# A nanobody against a PepSY domain

A histidine on one of the target's helices lies within reach of several side chains from a nanobody's CDR3 loop. The target is a PepSY domain-containing protein from Rhodovarius crocodyli, and the site combines helices with exposed strands.

Target sequence: MRRMLTIAGMGTLLLLGATHLAPAADDHERARRAFEAGEIRSLAEILTTVEERYLGRVIEAELEREDGIWQYEIKVQPPTGRPYKVEVNATTGEILRASGQAQERPR

Starting nanobody: QVQLVESGGGLVQAGGSLRLSCAASRRIDSFIVMAWFRQAPGKEREFVAKIIIVVDSTTYGDSVKGRFTISRDKGKNTVYLQMDSLKPEDTAVYYCAAGEYFFRWSRPESYDYWGQGTQVTVSS

Here is the predicted structure of the unmutated complex.
């Protein structure tokens, strides 16, 4: 229930007939439906997996659909250096790639 | 149904400190993220701080880094915002927010639940 992405519902958001759904609100609802349908793993599970393997703190995460695949894009702030990204298959939990100055934890 | 209730606001002199509390009606471990936002008269709602619950990771807006600290009590349904070295520019209504699914956590549109707000006024 809750914040709504309909023609009326986005806080002080757009009034309604002018454009399509706002991106953040649309992404939120798509993610919820995908999770409830069993198509993706929970973000909590994915964040734990990423922090176990990569050095730094997760500071942002979003769900994207790329080439027919649900994937999480996780932004990680390392102890030193700029944030880097880790992309994870949201259905399987597999790390797809890490870009930027990614830093894996020592074994 | 989730309720968030902020408390701890008030009037304080510049350089002073306040601690805000946000009590949730259910365990905060059931949320992915909890955050504080603020809104001054005539301005848009501004991100202040967030904590990603499952990994205990904190992030701050640029204007409050080094002065504010978000935290939580394990085993309680409460998140805190410790505000130190307060400035008149920190005067605003402070809102607690929680998200339980997926979103970009800096954006107010991505949060599922909101409190009613607590006023913080910093006098010079």
């Amino acid at each position: 229930m809750r914040r709504m992405l309909t023609i009326a519902g986005m806080g002080t958001l757009l009034l309604l007939g002018a454009t399509h759904l706002a991106p953040a609100a649309d992404d939120h609802e798509r993610a919820r439906r995908a999770f409830e349908a069993g198509e993706i793993r929970s973000l909590a599970e994915i964040l734990t997996t990423v922090e176990e393997r990569y050095l730094g703190r997760v500071i942002e995460a979003e769900l994207e659909r790329e080439d027919g695949i649900w994937q999480y894009e996780i932004k990680v702030q390392p102890p030193t250096g700029r944030p880097y990204k880790v992309e994870v298959n949201a259905t399987t939990g597999e790390i797809l790639r890490a870009s930027g100055q990614a830093q894996e934890r020592p074994r | 149904q989730v309720q968030l209730v902020e408390s701890g606001g008030g009037l304080v002199q510049a350089g002073g400190s306040l601690r805000l509390s946000c009590a949730a009606s259910r365990r905060i471990d059931s949320f992915i993220v909890m955050a504080w936002f603020r809104q001054a008269p005539g301005k848009e709602r501004e991100f202040v701080a967030k904590i990603i619950i499952v990994v205990d990771s904190t992030t701050y807006g640029d204007s409050v880094k080094g002065r504010f600290t978000i935290s939580r009590d394990k085993g309680k349904n409460t998140v805190y915002l410790q505000m130190d070295s307060l400035k008149p520019e920190d005067t605003a209504v402070y809102y607690c927010a929680a998200g339980e699914y997926f979103f970009r956590w800096s954006r107010p549109e991505s949060y599922d639940y909101w409190g009613q707000g607590t006023q913080v006024t910093v006098s010079s």

All structures and binding changes here are computed, and none is measured. Numbering runs sequentially along each chain and follows no antibody scheme. Each candidate is built on and compared with the incumbent, the best design so far.

## CDR2 and the aromatic stretch of CDR3

What happens with V54W in CDR2 and S106K in CDR3?

Prediction: computed binding goes down sharply. Binder Val54 rests on target Ala44 and Leu47, while binder Ser106 only grazes target Glu60. The candidate finds no reliable pose. Tryptophan may crowd the helix, but the lysine could also contribute.

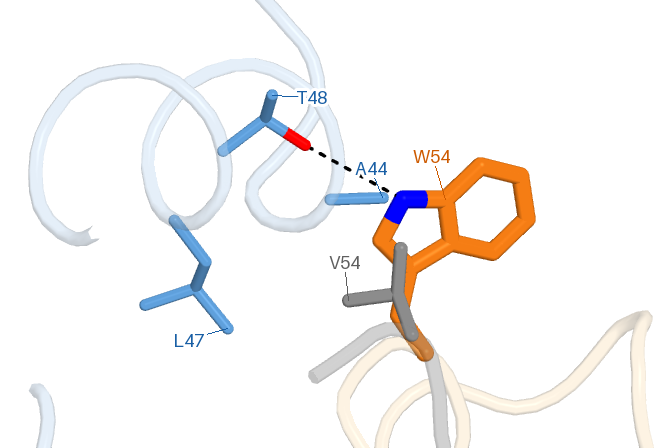
V54W beside target Ala44, Leu47 and Thr48, with the old side chain gray, the new one orange and target residues blue. Only one of the repeated predictions is pictured each time, with dashes for its possible hydrogen bonds; the discussion ignores those that don't recur across predictions.

How do Y101F and Y111I, both in CDR3, fare?

Prediction: affinity is about level, so the incumbent stays. Binder Tyr101 lies against target His28 and Arg32, whereas phenylalanine, lacking the hydroxyl, meets Ala31, Arg32, Phe35 and Ile40. Neither residue at binder position 111 makes lasting contact. Binder Asp112 gains a salt bridge to target Arg32, yet nothing improves overall.

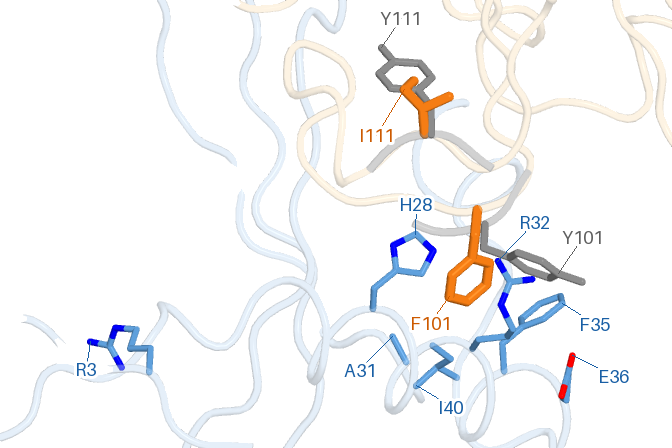
Y101F and Y111I with target His28, Ala31, Arg32, Phe35 and Ile40.

What does D112M do near the end of CDR3?

Prediction: computed binding hardly moves. The aspartate's hydrogen bond to target His28 becomes methionine packing, and binder Ile32 leaves target Ala44. That hydrogen bond appears replaceable, and the incumbent remains.

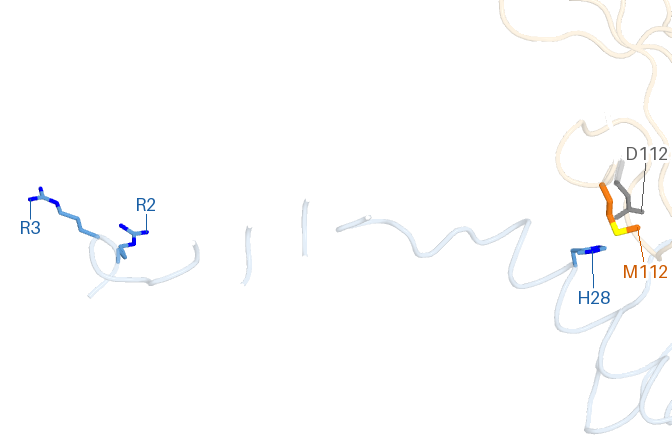
D112M with target Arg2, Arg3 and His28.

What follows from S57Y in CDR2?

Prediction: the candidate comes out far behind. Binder Ser57 hydrogen-bonds to target Arg57 and the backbone of Val58, while tyrosine yields no dependable pose. A ring probably cannot place its hydroxyl so close to the strand.

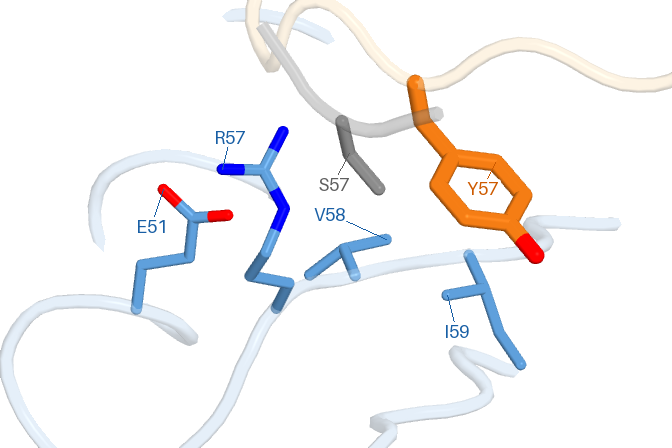
S57Y beside target Glu51, Arg57, Val58 and Ile59.

And F103S, in CDR3?

Prediction: affinity is essentially unchanged, and the incumbent stands. Serine touches target His28, as phenylalanine does, so the ring seems to add little in this arrangement of the loop.

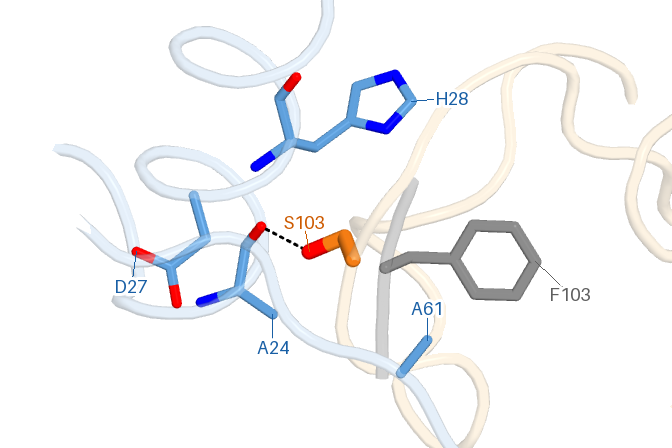
F103S with target Ala24, Asp27, His28 and Ala61.

How does S57K compare with the incumbent?

Prediction: binding is much weaker. No convincing pose emerges to replace the serine's hydrogen bonds. Lysine is long and brings positive charge near target Arg57, though tyrosine's similar result suggests that size alone may be enough.

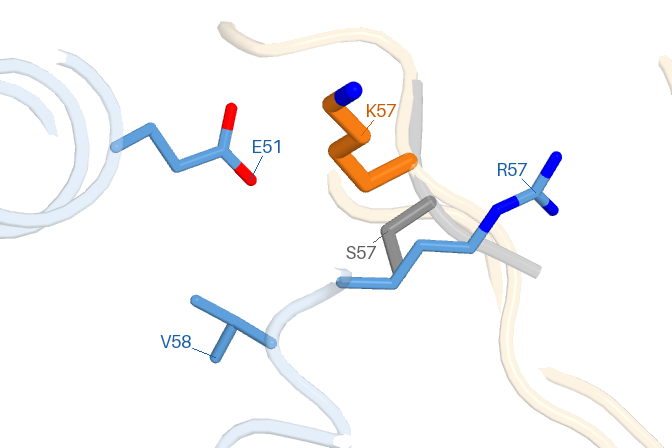
S57K beside target Glu51, Arg57 and Val58.

## The CDR3 tip and the target's strand edge

What about Y101H and F102S together in CDR3?

Prediction: binding is stronger, and this candidate becomes the incumbent. Binder residue 101 moves from target His28 and Arg32 to Phe35. Binder Phe102 gives up a backbone hydrogen bond to target His28 and packing on Ala31, Ile40, Leu43 and Tyr72, and serine merely brushes His28 and Leu43.

Elsewhere, binder Ile32 gains target Leu43 and Leu47, and binder Phe103 reaches target Ala61. Binder Arg104 loses its salt bridge to target Glu62, and binder Asp112 its bond to target His28. Smaller side chains may let the loops settle differently, but neither change can take sole credit.

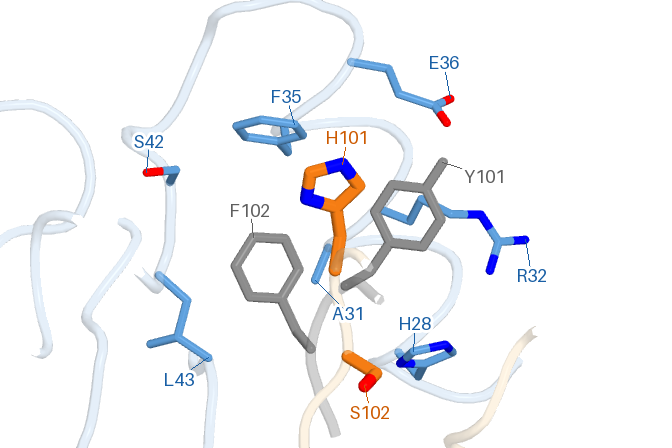
Y101H and F102S with target His28, Ala31, Arg32, Phe35 and Leu43.

Where do V55I in CDR2 and H101S in CDR3 lead?

Prediction: affinity is far lower. Binder Val55 sits against target Leu47 and Glu51, and binder His101 against target Phe35. The candidate has no trustworthy pose, whether from crowding by isoleucine, loss of the ring, or both.

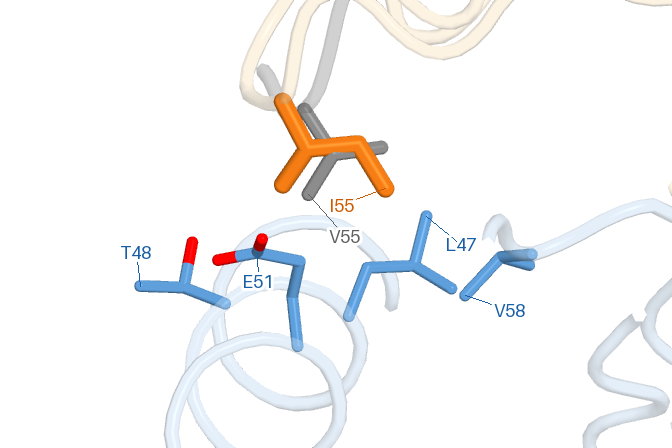
V55I beside target Leu47, Thr48, Glu51 and Val58.

What is the effect of K50G at the base of CDR2?

Prediction: the change greatly destabilizes the modelled complex. Binder Lys50 hydrogen-bonds to the backbone of target Ile59. Glycine has no side chain to reach it, and no reliable pose is found.

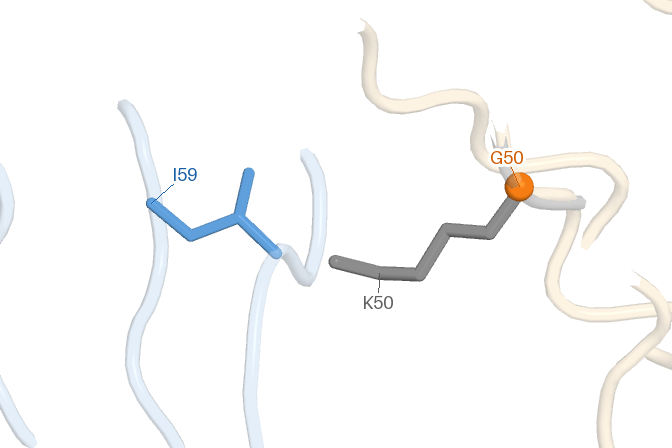
K50G laid onto the earlier design's pose, beside target Ile59.

And K50I at the same position?

Prediction: computed binding goes down. Isoleucine makes no lasting target contact, and binder Ile32 loses target Leu47. Binder Trp105 gains target Val58 and Ile59, and binder Asp112 regains its bond to target His28, but these do not compensate. Together with glycine, this suggests a need for lysine's long reach and hydrogen-bond donor.

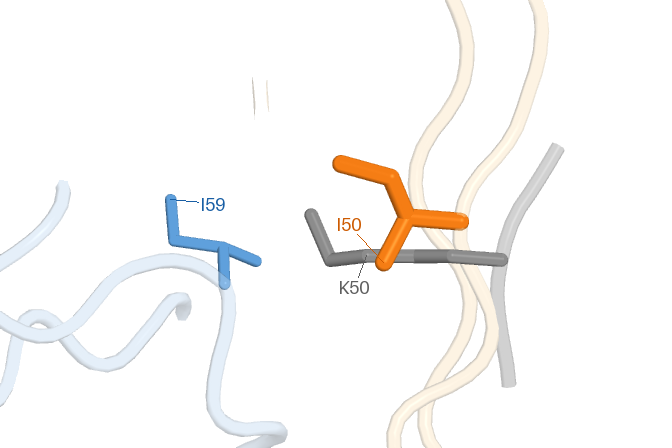
K50I beside target Ile59.

How do F103Y and R104K play out in CDR3?

Prediction: the pair comes out behind. Binder Phe103 now nestles against target Ala31, Ala61, Glu62 and Leu63, and tyrosine adds Leu43 and Tyr72. At binder position 104, lysine keeps the backbone pairing with target Ala61 and packing on Glu62. However, it loses arginine's salt bridges to target Asp27 and Glu64, and the backbone bond to Glu60.

Binder His101 gains target Arg32, and binder Asp112 bonds to target His28. The lost polar links may outweigh these gains, although a cost from tyrosine cannot be excluded.

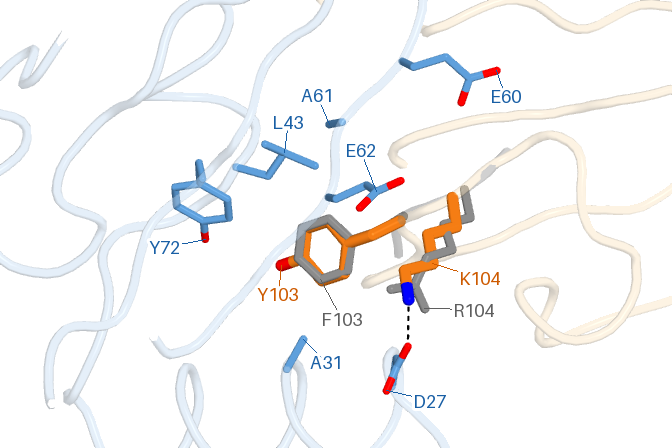
F103Y and R104K with target Asp27, Leu43, Glu60, Ala61, Glu62 and Tyr72.

What does S102Y do at the CDR3 tip?

Prediction: binding is much weaker. Where serine skims target His28 and Leu43, tyrosine presses on Leu43 and Ala61. Binder His101 shifts from target Phe35 to His28, and binder Ile32 loses target Ala44 and Leu47. The ring seems to gain its contacts by displacing other binder residues.

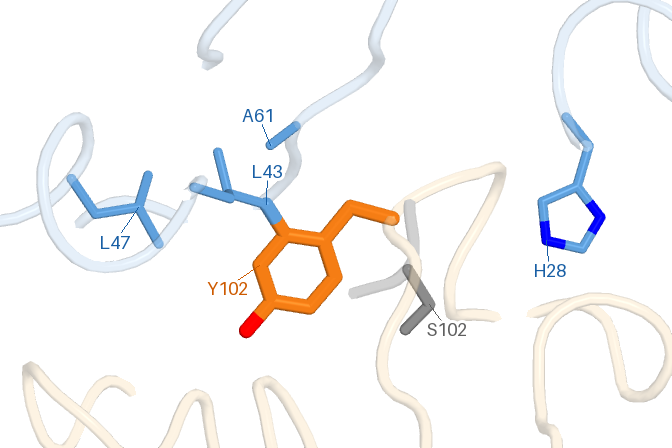
S102Y with target His28, Leu43, Leu47 and Ala61.

What if S57D in CDR2 accompanies R104K in CDR3?

Prediction: affinity falls steeply, and no dependable pose remains. Unlike binder Ser57, aspartate normally cannot donate a side-chain hydrogen bond to the backbone of target Val58. Lysine may also forfeit binder Arg104's salt bridges again, so the cause stays ambiguous.

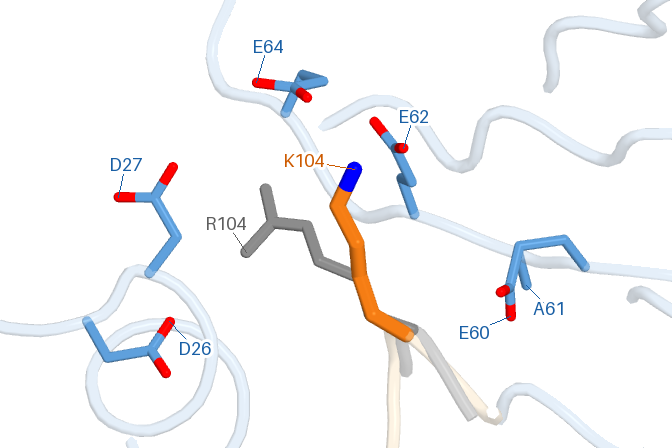
R104K laid onto the earlier design's pose, with target Asp27, Glu60, Ala61, Glu62 and Glu64.

## The helix face and its neighbouring strands

How does the complex respond to I32V in CDR1 and T59S in CDR2?

Prediction: computed binding goes down. Binder Ile32 spans target Leu43, Ala44 and Leu47, but valine reaches only Leu43. Serine, like threonine, just grazes target Arg57 and Ile59. Binder Arg104 and Asp112 regain their links to target Glu62 and His28, respectively. Reduced helix coverage is the likelier cost, though it is not isolated.

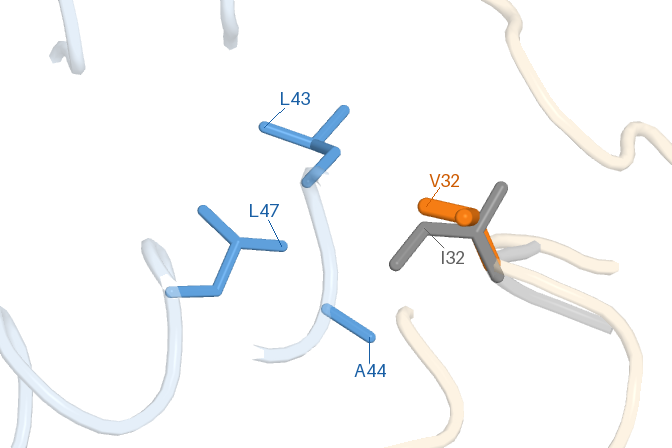
I32V beside target Leu43, Ala44 and Leu47.

What comes of V54P in CDR2?

Prediction: the change stabilizes the modelled complex, and the candidate becomes the incumbent. Proline keeps valine's contact with target Ala44 but drops Leu47. In CDR3, His101 gains target Arg32, Ser102 settles on target His28, and Arg104 forms a salt bridge with target Glu62. Compact, rigid proline may hold CDR2 in a favorable shape, although the contacts do not establish this.

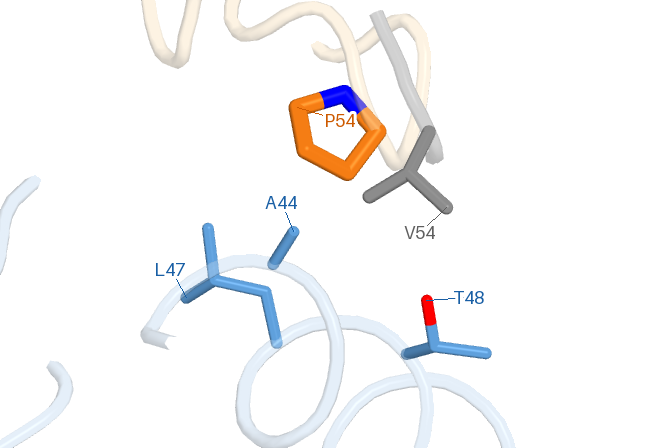
V54P beside target Ala44, Leu47 and Thr48.

What about K50S with S57K, both in CDR2?

Prediction: the candidate comes out far behind, with no convincing pose. The changes remove the side chains that bond to the target backbone at Ile59 and Val58. Trading the places of lysine and serine apparently preserves neither role.

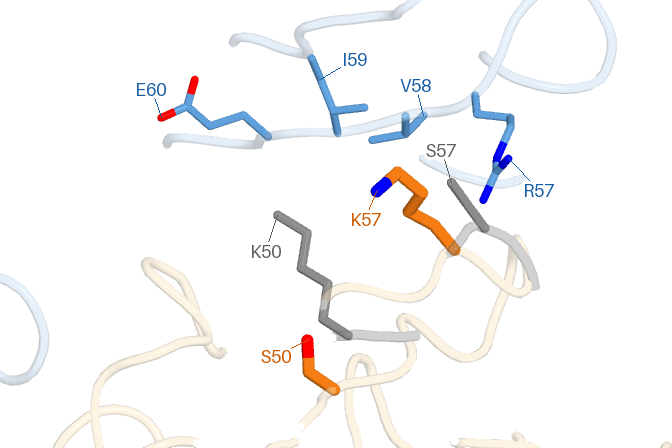
K50S and S57K with target Arg57, Val58, Ile59 and Glu60.

How do W105F and S110G fare in CDR3?

Prediction: affinity is lower. Phenylalanine keeps tryptophan's backbone bond to target Glu60 and packing on Glu60 and Ala61, but misses Leu43 and Ile59. Binder Ser110 only brushes target His28, whereas Gly110 and its neighbour Glu109 form backbone hydrogen bonds to it. Binder Ile32 loses target Leu47, and binder Ser102 loses target His28. The smaller ring may underfill the space between helix and strand, though glycine could contribute.

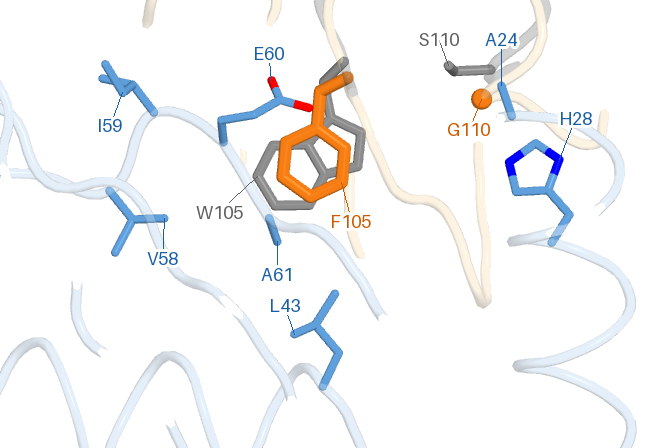
W105F and S110G with target His28, Leu43, Ile59, Glu60 and Ala61.

What happens with T58Y in CDR2 and F103K in CDR3?

Prediction: binding is far weaker, and no reliable pose is found. Binder Thr58 bonds through its backbone to target Arg57. Binder Phe103 now fills a pocket lined by target Ala31, Leu43, Ala61, Glu62, Leu63 and Tyr72. Lysine probably suits this largely nonpolar space poorly, but tyrosine may also disturb CDR2.

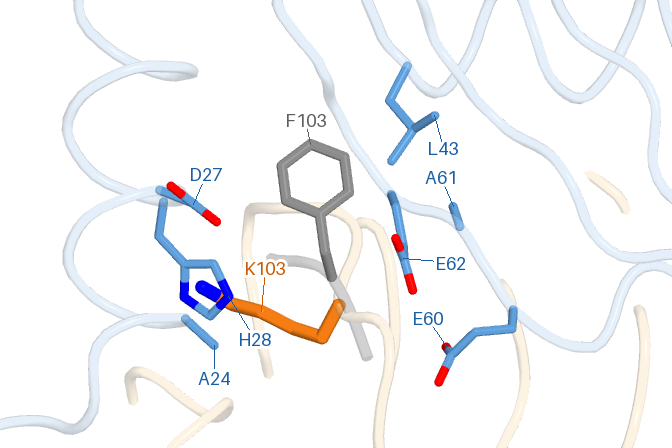
F103K laid onto the earlier design's pose, with target His28, Leu43, Ala61 and Glu62.

## The whole interface

The best design carries V54P, Y101H and F102S. Its predicted binding is much stronger than that of the starting nanobody, and its interface is modelled with confidence.

Final nanobody: QVQLVESGGGLVQAGGSLRLSCAASRRIDSFIVMAWFRQAPGKEREFVAKIIIPVDSTTYGDSVKGRFTISRDKGKNTVYLQMDSLKPEDTAVYYCAAGEHSFRWSRPESYDYWGQGTQVTVSS

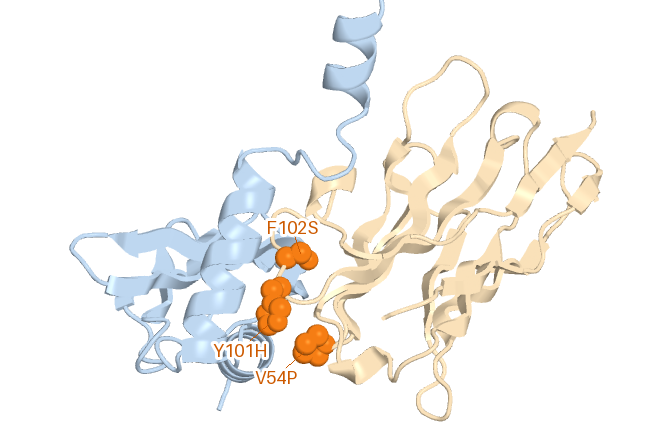
The final complex, with the target pale blue, the binder pale orange and side chains that differ from the start as orange spheres.

Along the target's strand edge, the predictions favor precisely placed hydrogen bonds: a long donor, binder Lys50, for the Ile59 backbone, and a small one, binder Ser57, for Val58. Binder Arg104 and Trp105 add backbone bonds around target Glu60 and Ala61, with arginine also pairing with Glu62.

On the target helix bearing Leu43, Ala44 and Leu47, they favor nonpolar coverage from binder Ile32 and Val55, with compact Pro54 alongside. In CDR3, they favor His101 against target Phe35 and a small residue at 102, alongside Phe103 in its pocket and the broad ring of Trp105.

The predictions argue against bulk or charge at binder position 57, removing Lys50, and placing tyrosine at 102 beside His101. Changes that shorten binder Ile32, Arg104 or Trp105 also merit caution, though each is tried only in a pair. Extra contacts, including hydrogen bonds to target His28, do not by themselves raise predicted affinity.